Scientist: The target is an acylphosphatase from unclassified Chloroflexota: MRKDSSQTTKDFVRVHIFVEGRVQGVGFRYFTLQKANLLGITGWVRNTYRGEVEILAEDTRPKLETLIGNLRQGPGGSFVSNLRIEWLDATEEFDRFSVISSN

The starting design is a 77-residue minibinder: QYYYYYYEEEEEEEEEEEEEEEEEQELMQVYLNYQRRVQRVRQSPDGSDQKREIYRVQREMDREFDQLVLRHALEAQ

Backbone model:
């Protein structure tokens, strides 16, 4: 669901995440898409050629922390060994959450 | 003229939302099919090939996912 409330965007932040472990080929990208859509988060998820799942997401800090909690667990069949997390200023450039081409 | 521009913006937004819903539906169907296939493999009494079969199903799902994402990106050009 997309955000359509009167919530102000001045509280938005951005998080850039690399998920390491057995995380490709286990439905991790779709899992992330589902969780982000339920939270109303915008951004994207992709696989990397180094075997990671990479996420860039924007919303309020509490929602992004919830997403991170979901990512630490991952979908059934995955094993998350590490998350590399960087917090950044939001740009508000996204209007949805998408699965994008691998890099 | 103002009224005309207003209608066109609304139609474009609705078409974009419908395309996004269709794309998400395609990804969902790939994932649901993957889950059914894994469940069938796990219910099989032949455990000697179970891990290999699950790995094959996972790779196939990942490939289908990549193909859909690429196709959607190309269609947006």

How does it sit?

Colleague: All structures and binding effects here are computed, not measured. The binder's first helix lays Leu27, Met28 and Tyr31 across target Val99, Tyr30 and Gly27. Its second helix meets the target's Gly25–Val26 loop, surrounds target Arg29 with Asp62, Phe65 and Asp66, and reaches the target's Val99–Ser101 stretch through Val69.

Scientist: What does the binder substitution pair p.Leu27Ile + p.Tyr31Phe do?

Colleague: Leu27 rests against target Val99, and Tyr31 against target Gly27 and Tyr30. The result is a predicted loss. No reliable placement emerges, so contacts cannot tell us whether the altered branching or the missing hydroxyl matters.

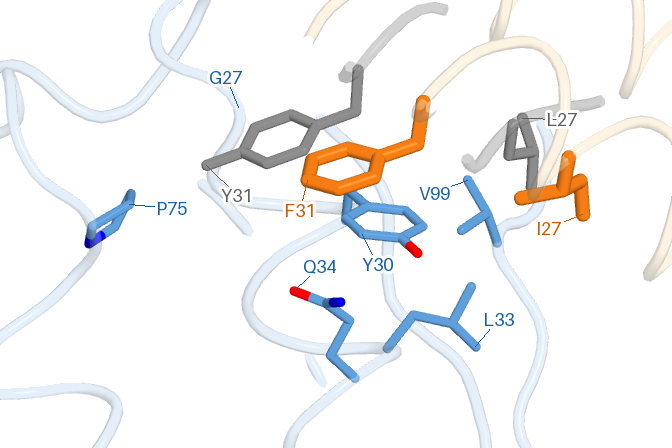
Substitutions p.Leu27Ile + p.Tyr31Phe, with old side chains gray, new ones orange, and target residues including Gly27, Tyr30 and Val99 blue. Only one of the repeated predictions is pictured each time, with dashes for its possible hydrogen bonds; some don't hold up in repeat predictions, and the text doesn't count them.

Scientist: And p.Glu24Arg + p.Gln58Met?

Colleague: Glu24 hydrogen-bonds to target Asn37, while Gln58 lies against target Gly25. This is predicted to be neutral, so the start remains the incumbent. Arg24 only grazes Asn37, and Met58 shifts to target Val26. Hydrogen bonds gained elsewhere may offset what is lost.

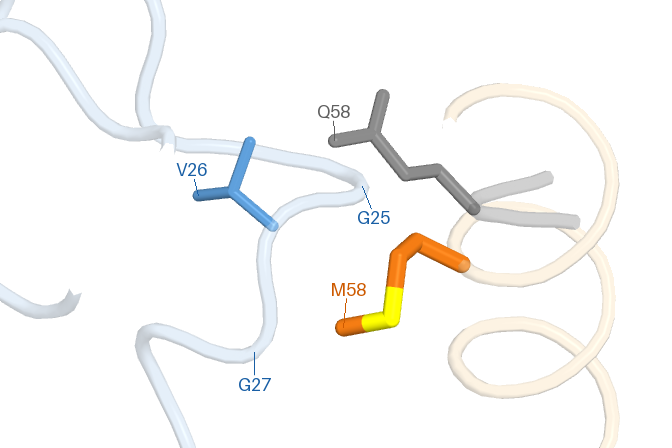
Substitution p.Gln58Met beside target Gly25, Val26 and Gly27.

Scientist: What about p.Glu20Arg + p.Leu70Asp?

Colleague: Glu20 forms a salt bridge with target Arg96, and Leu70 has no lasting partner. The modelled interaction gets stronger, and this becomes the incumbent. Asp70 hydrogen-bonds to target Ser101, and binder Asp66 to target Ser102. Arg20 puts a positive charge beside Arg96, normally unfavorable, so the serine bonds are the easier explanation, though neither substitution is isolated.

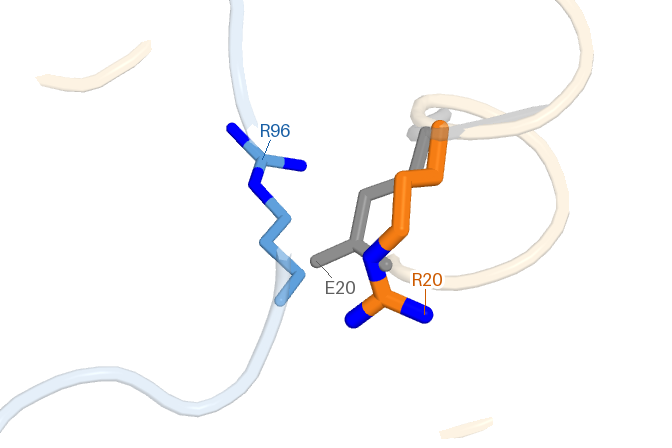
Substitution p.Glu20Arg beside target Arg96.

Scientist: How does p.Glu23Val + p.Tyr34Phe fare on that background?

Colleague: In the incumbent, Glu23 brushes target Val99, and Tyr34 brushes target Gly25 and Val26. Predicted binding is weaker. Neither replacement keeps a consistent contact, and binder Phe65 loses its contact with Val99. These small changes do not clearly explain the loss.

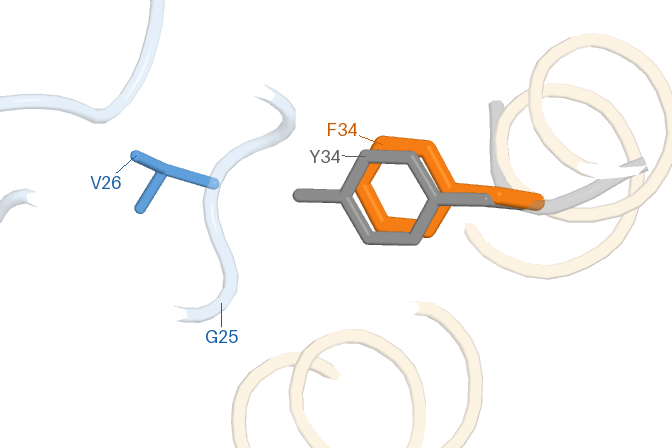
Substitution p.Tyr34Phe with target Gly25 and Val26.

Scientist: What happens with p.Arg20Glu + p.Met28Val?

Colleague: Arg20 sits against target Arg96, and Met28 against target Tyr30. The pair is predicted to be deleterious. Glu20 recovers its salt bridge, but Val28 scarcely reaches Tyr30, and several contacts with target Gly25 and Gly27 disappear. Valine may be too short, and the restored bridge is not enough to compensate.

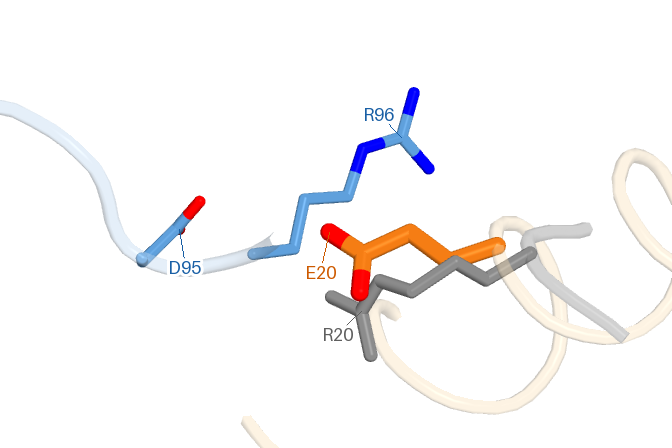
Substitution p.Arg20Glu near target Asp95 and Arg96.

Scientist: And the trial of p.Phe65His + p.Asp66Thr?

Colleague: Phe65 nestles among target Arg29, Tyr30 and Val99, while Asp66 pairs with that arginine and hydrogen-bonds to target Ser102. There is a large predicted loss, and the binder cannot be placed with confidence. Making the ring polar while removing the neighboring charge plausibly undermines the site around Arg29.

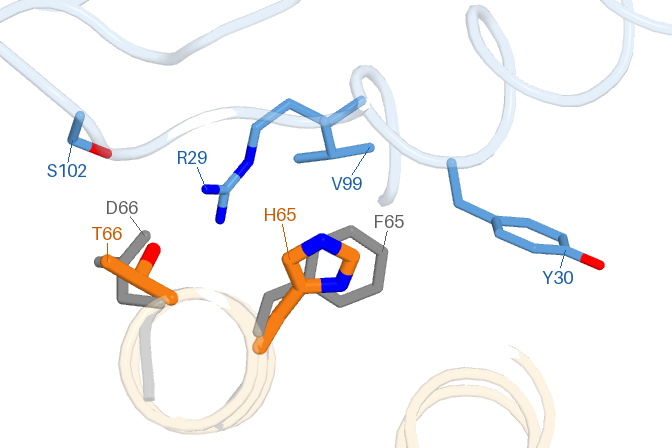
Substitutions p.Phe65His + p.Asp66Thr overlaid on the incumbent's pose, with target Arg29, Tyr30, Val99 and Ser102.

Scientist: What comes of p.Glu24Ala + p.Gln58Glu?

Colleague: Glu24 still bonds to target Asn37, and Gln58 meets target Gly25. The modelled interaction gets weaker. Ala24 is out of contact, whereas Glu58 stays against Gly25. The cost could be the lost hydrogen bond, or a negative charge beside the loop's backbone.

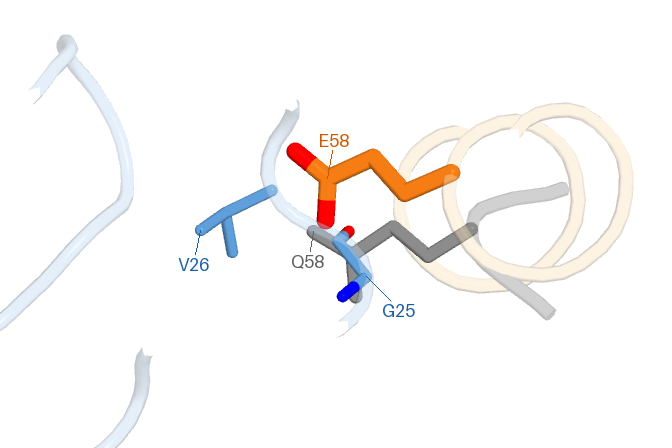
Substitution p.Gln58Glu next to target Gly25 and Val26.

Scientist: How about p.Gln58Tyr + p.Asp62Leu?

Colleague: Gln58 touches target Gly25. Asp62 hydrogen-bonds to that glycine's backbone and to target Asn47, and forms a salt bridge with target Arg29. Predicted binding is much weaker, with no dependable pose. Leucine cannot supply those side-chain bonds and tyrosine may crowd the loop, so either could be responsible.

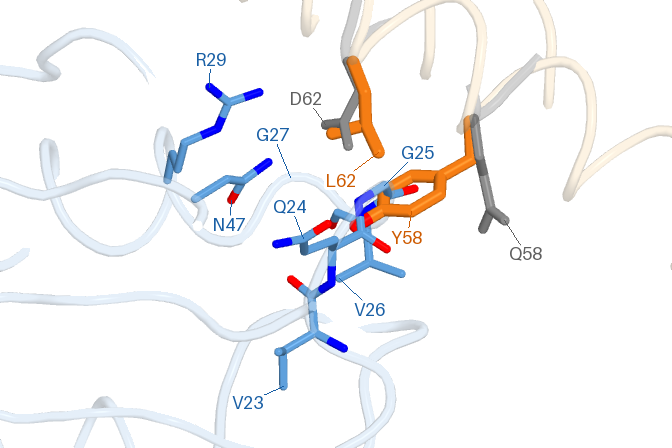
Substitutions p.Gln58Tyr + p.Asp62Leu overlaid on the incumbent's pose, with target Gly25, Val26, Arg29 and Asn47.

Scientist: What does p.Met28Lys + p.Gln58Gly do?

Colleague: Met28 leans on target Tyr30, and Gln58 on target Gly25. This brings a large predicted gain, and both substitutions join the incumbent. Lys28 keeps the Tyr30 contact, presumably through its long hydrocarbon stem. Gly58 hardly meets Gly25, but binder Met61 now reaches target Gly27, and binder Asp62 adds a backbone hydrogen bond with target Arg29. Removing a side chain may let the loop settle closer, although the lysine could share the credit.

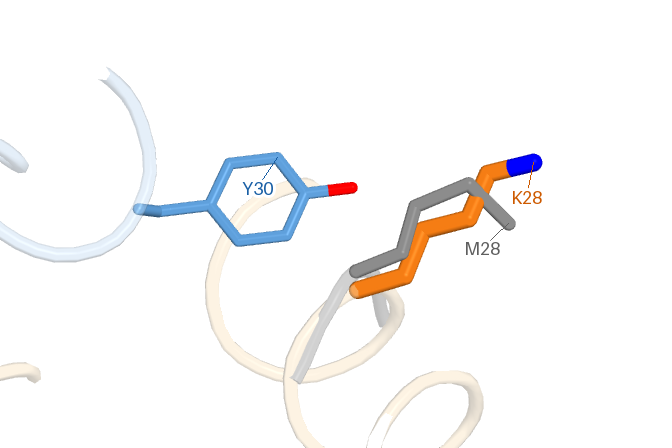
Substitution p.Met28Lys beside target Tyr30.

Scientist: And p.Tyr34Phe + p.Gln67Arg?

Colleague: Tyr34 now rests on target Val26, while Gln67 has no regular partner. Predicted binding is essentially unchanged, and the incumbent stays. Phe34 keeps the Val26 contact and Arg67 finds none, suggesting that the ring suffices here without its hydroxyl.

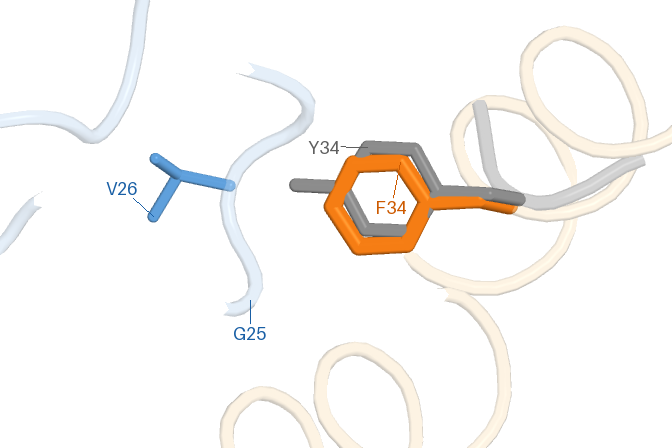
Substitution p.Tyr34Phe near target Gly25 and Val26.

Scientist: What follows from p.Gly58Thr + p.Ala73Thr?

Colleague: Gly58 skims target Gly25, and Ala73 skims target Ser101. The pair is predicted to be strongly deleterious. Thr73 remains marginal, while Thr58 presses against target Gly25 and Val26. Meanwhile binder Tyr34, Met61 and Asp62 lose their contacts with target Val26, Gly27 and Asn47, respectively. A branched side chain at 58 probably props the loop away, making its own contacts at its neighbors' expense.

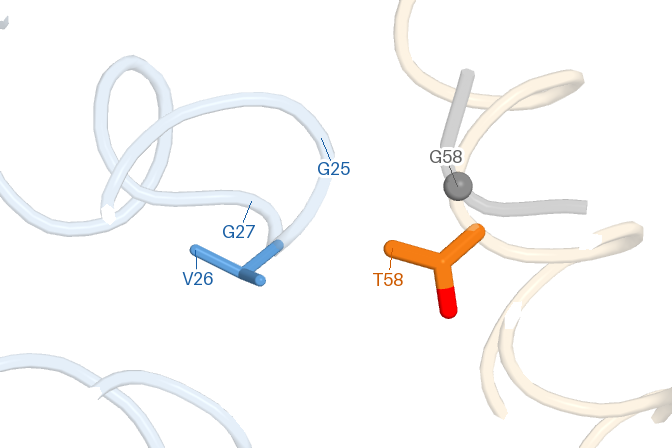
Substitution p.Gly58Thr with target Gly25, Val26 and Gly27.

Scientist: How does p.Gly58Tyr + p.Met61Ser compare with the incumbent?

Colleague: Gly58 makes only glancing contact with target Gly25, whereas Met61 spans target Gly25, Val26 and Gly27. The modelled interaction gets much weaker. Tyr58 lies against Gly25 and Val26, but Ser61 does not engage the target. Bulk at 58 apparently cannot replace the methionine's coverage of the loop, and may itself be harmful.

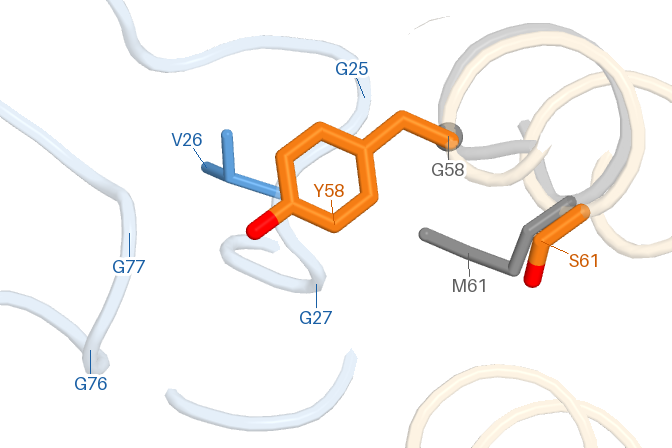
Substitutions p.Gly58Tyr + p.Met61Ser with target Gly25, Val26, Gly27, Gly76 and Gly77.

Scientist: What about p.Tyr34Phe + p.Val69Thr?

Colleague: Tyr34 contacts target Val26, and Val69 contacts target Val99 and Ile100. The trial is predicted to be neutral, so neither is kept. Both replacements preserve those contacts, and Thr69 adds a backbone hydrogen bond with target Ser101. Threonine resembles valine in shape, and its new bond may merely repay the cost of shedding water.

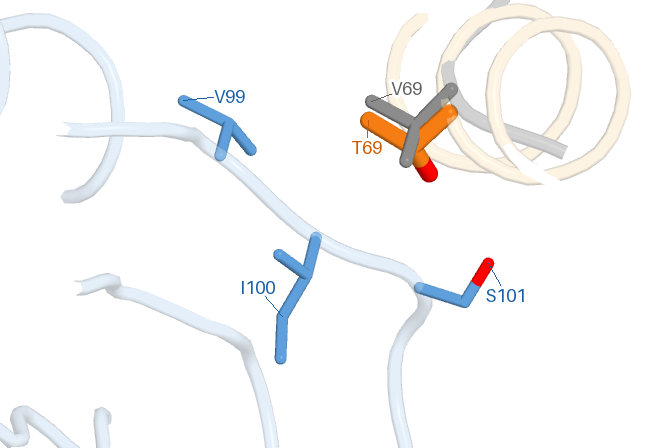
Substitution p.Val69Thr alongside target Val99, Ile100 and Ser101.

Scientist: And p.Leu27Phe + p.Asp66Asn?

Colleague: Leu27 touches target Val99, and Asp66 links to target Arg29 and Ser102. There is no clear predicted gain or loss, leaving the incumbent in place. Phe27 reaches target Leu33 as well as Val99. Asn66 holds Arg29 by a hydrogen bond instead of a salt bridge, and the bonds to target Ser101 and Ser102 disappear. Extra nonpolar contact may balance the polar losses.

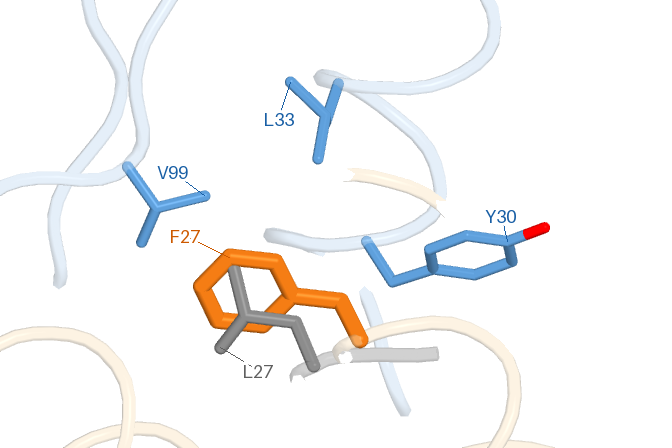
Substitution p.Leu27Phe among target Tyr30, Leu33 and Val99.

Scientist: What happens with p.Tyr34Met + p.Phe65Leu?

Colleague: Tyr34 sits on target Val26, and Phe65 on target Arg29 and Tyr30. Predicted binding is weaker. Met34 only brushes target Val26 and Gly27, while Leu65 keeps Arg29 but loses Tyr30. Broad aromatic rings seem to cover these surfaces better, though the two effects cannot be separated.

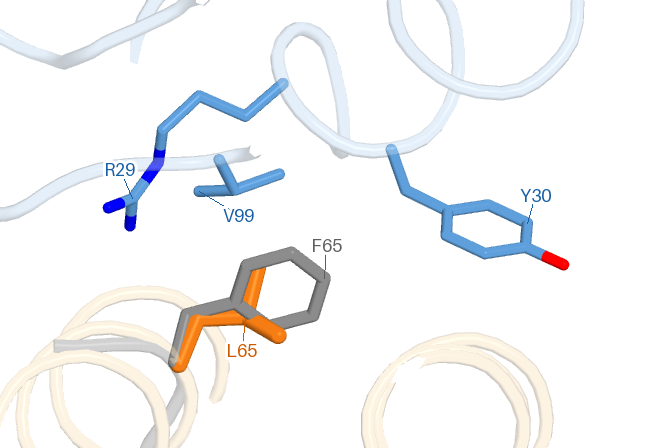
Substitution p.Phe65Leu with target Arg29, Tyr30 and Val99.

Scientist: What does p.Arg20His + p.Asp62Tyr do?

Colleague: Arg20 lies beside target Arg96, and Asp62 ties together target Gly25, Arg29 and Asn47. The predicted loss is large. His20 hydrogen-bonds to Arg96, but Tyr62 merely rests against Gly25, and binder Met61 loses target Gly27. Dismantling the aspartate's polar network is the likely cause, consistent with the leucine trial at that position.

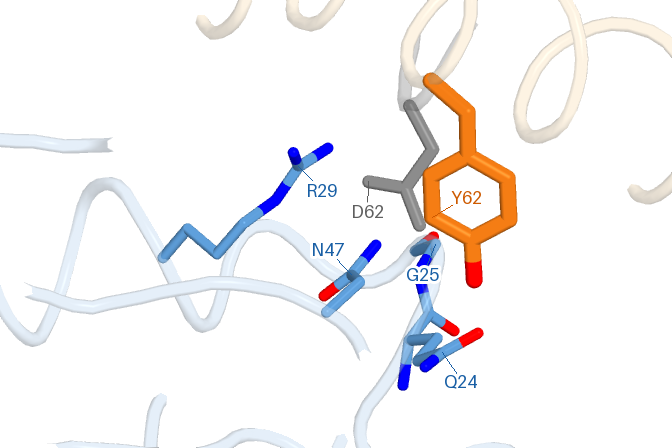
Substitution p.Asp62Tyr near target Gln24, Gly25, Arg29 and Asn47.

Scientist: Which design is best overall?

Colleague: The one carrying p.Glu20Arg + p.Met28Lys + p.Gln58Gly + p.Leu70Asp. Its predicted binding is much stronger than the starting design's, and its interface is modelled with confidence.

Its sequence is: QYYYYYYEEEEEEEEEEEEREEEEQELKQVYLNYQRRVQRVRQSPDGSDQKREIYRVGREMDREFDQLVDRHALEAQ

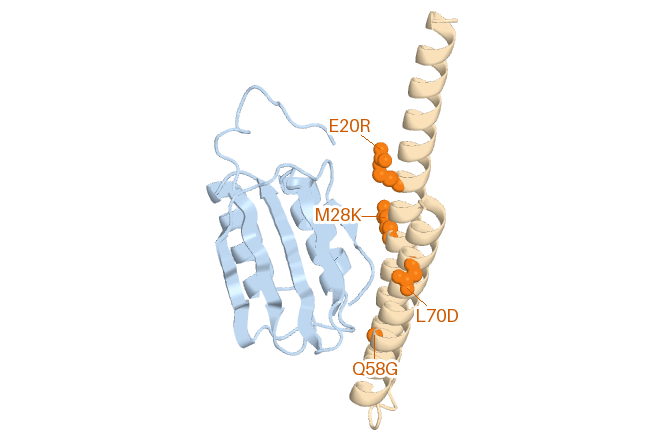
The whole final complex, with the target pale blue, the binder pale orange, and side chains that differ from the start as orange spheres.

Scientist: So what does this target want from a binder?

Colleague: The predictions favor a close fit to the target's Gly25–Gly27 loop and neighboring Arg29. On the binder, that means glycine at 58 to leave room, a long nonpolar methionine at 61 to cover the loop, and aspartate at 62 to join target Gly25, Arg29 and Asn47. Around target Tyr30, they favor binder Phe65, Tyr31 and a long side chain at 28, such as lysine. An aromatic ring at binder position 34 suits target Val26.

Farther along, binder Leu27 and Val69 cover target Val99, while binder Asp66 and Asp70 reach target Ser102 and Ser101. This region looks more tolerant, accepting binder Thr69, or Phe27 together with Asn66. A salt bridge to target Arg96 appears dispensable.

Because the substitutions come in pairs, these individual preferences remain inferences. With that caution, the predictions argue against replacing binder Gly58 with threonine or tyrosine, shortening the side chains at 28 or 61, giving up the phenyl ring at 65, or trading Asp62 for a bulky uncharged residue.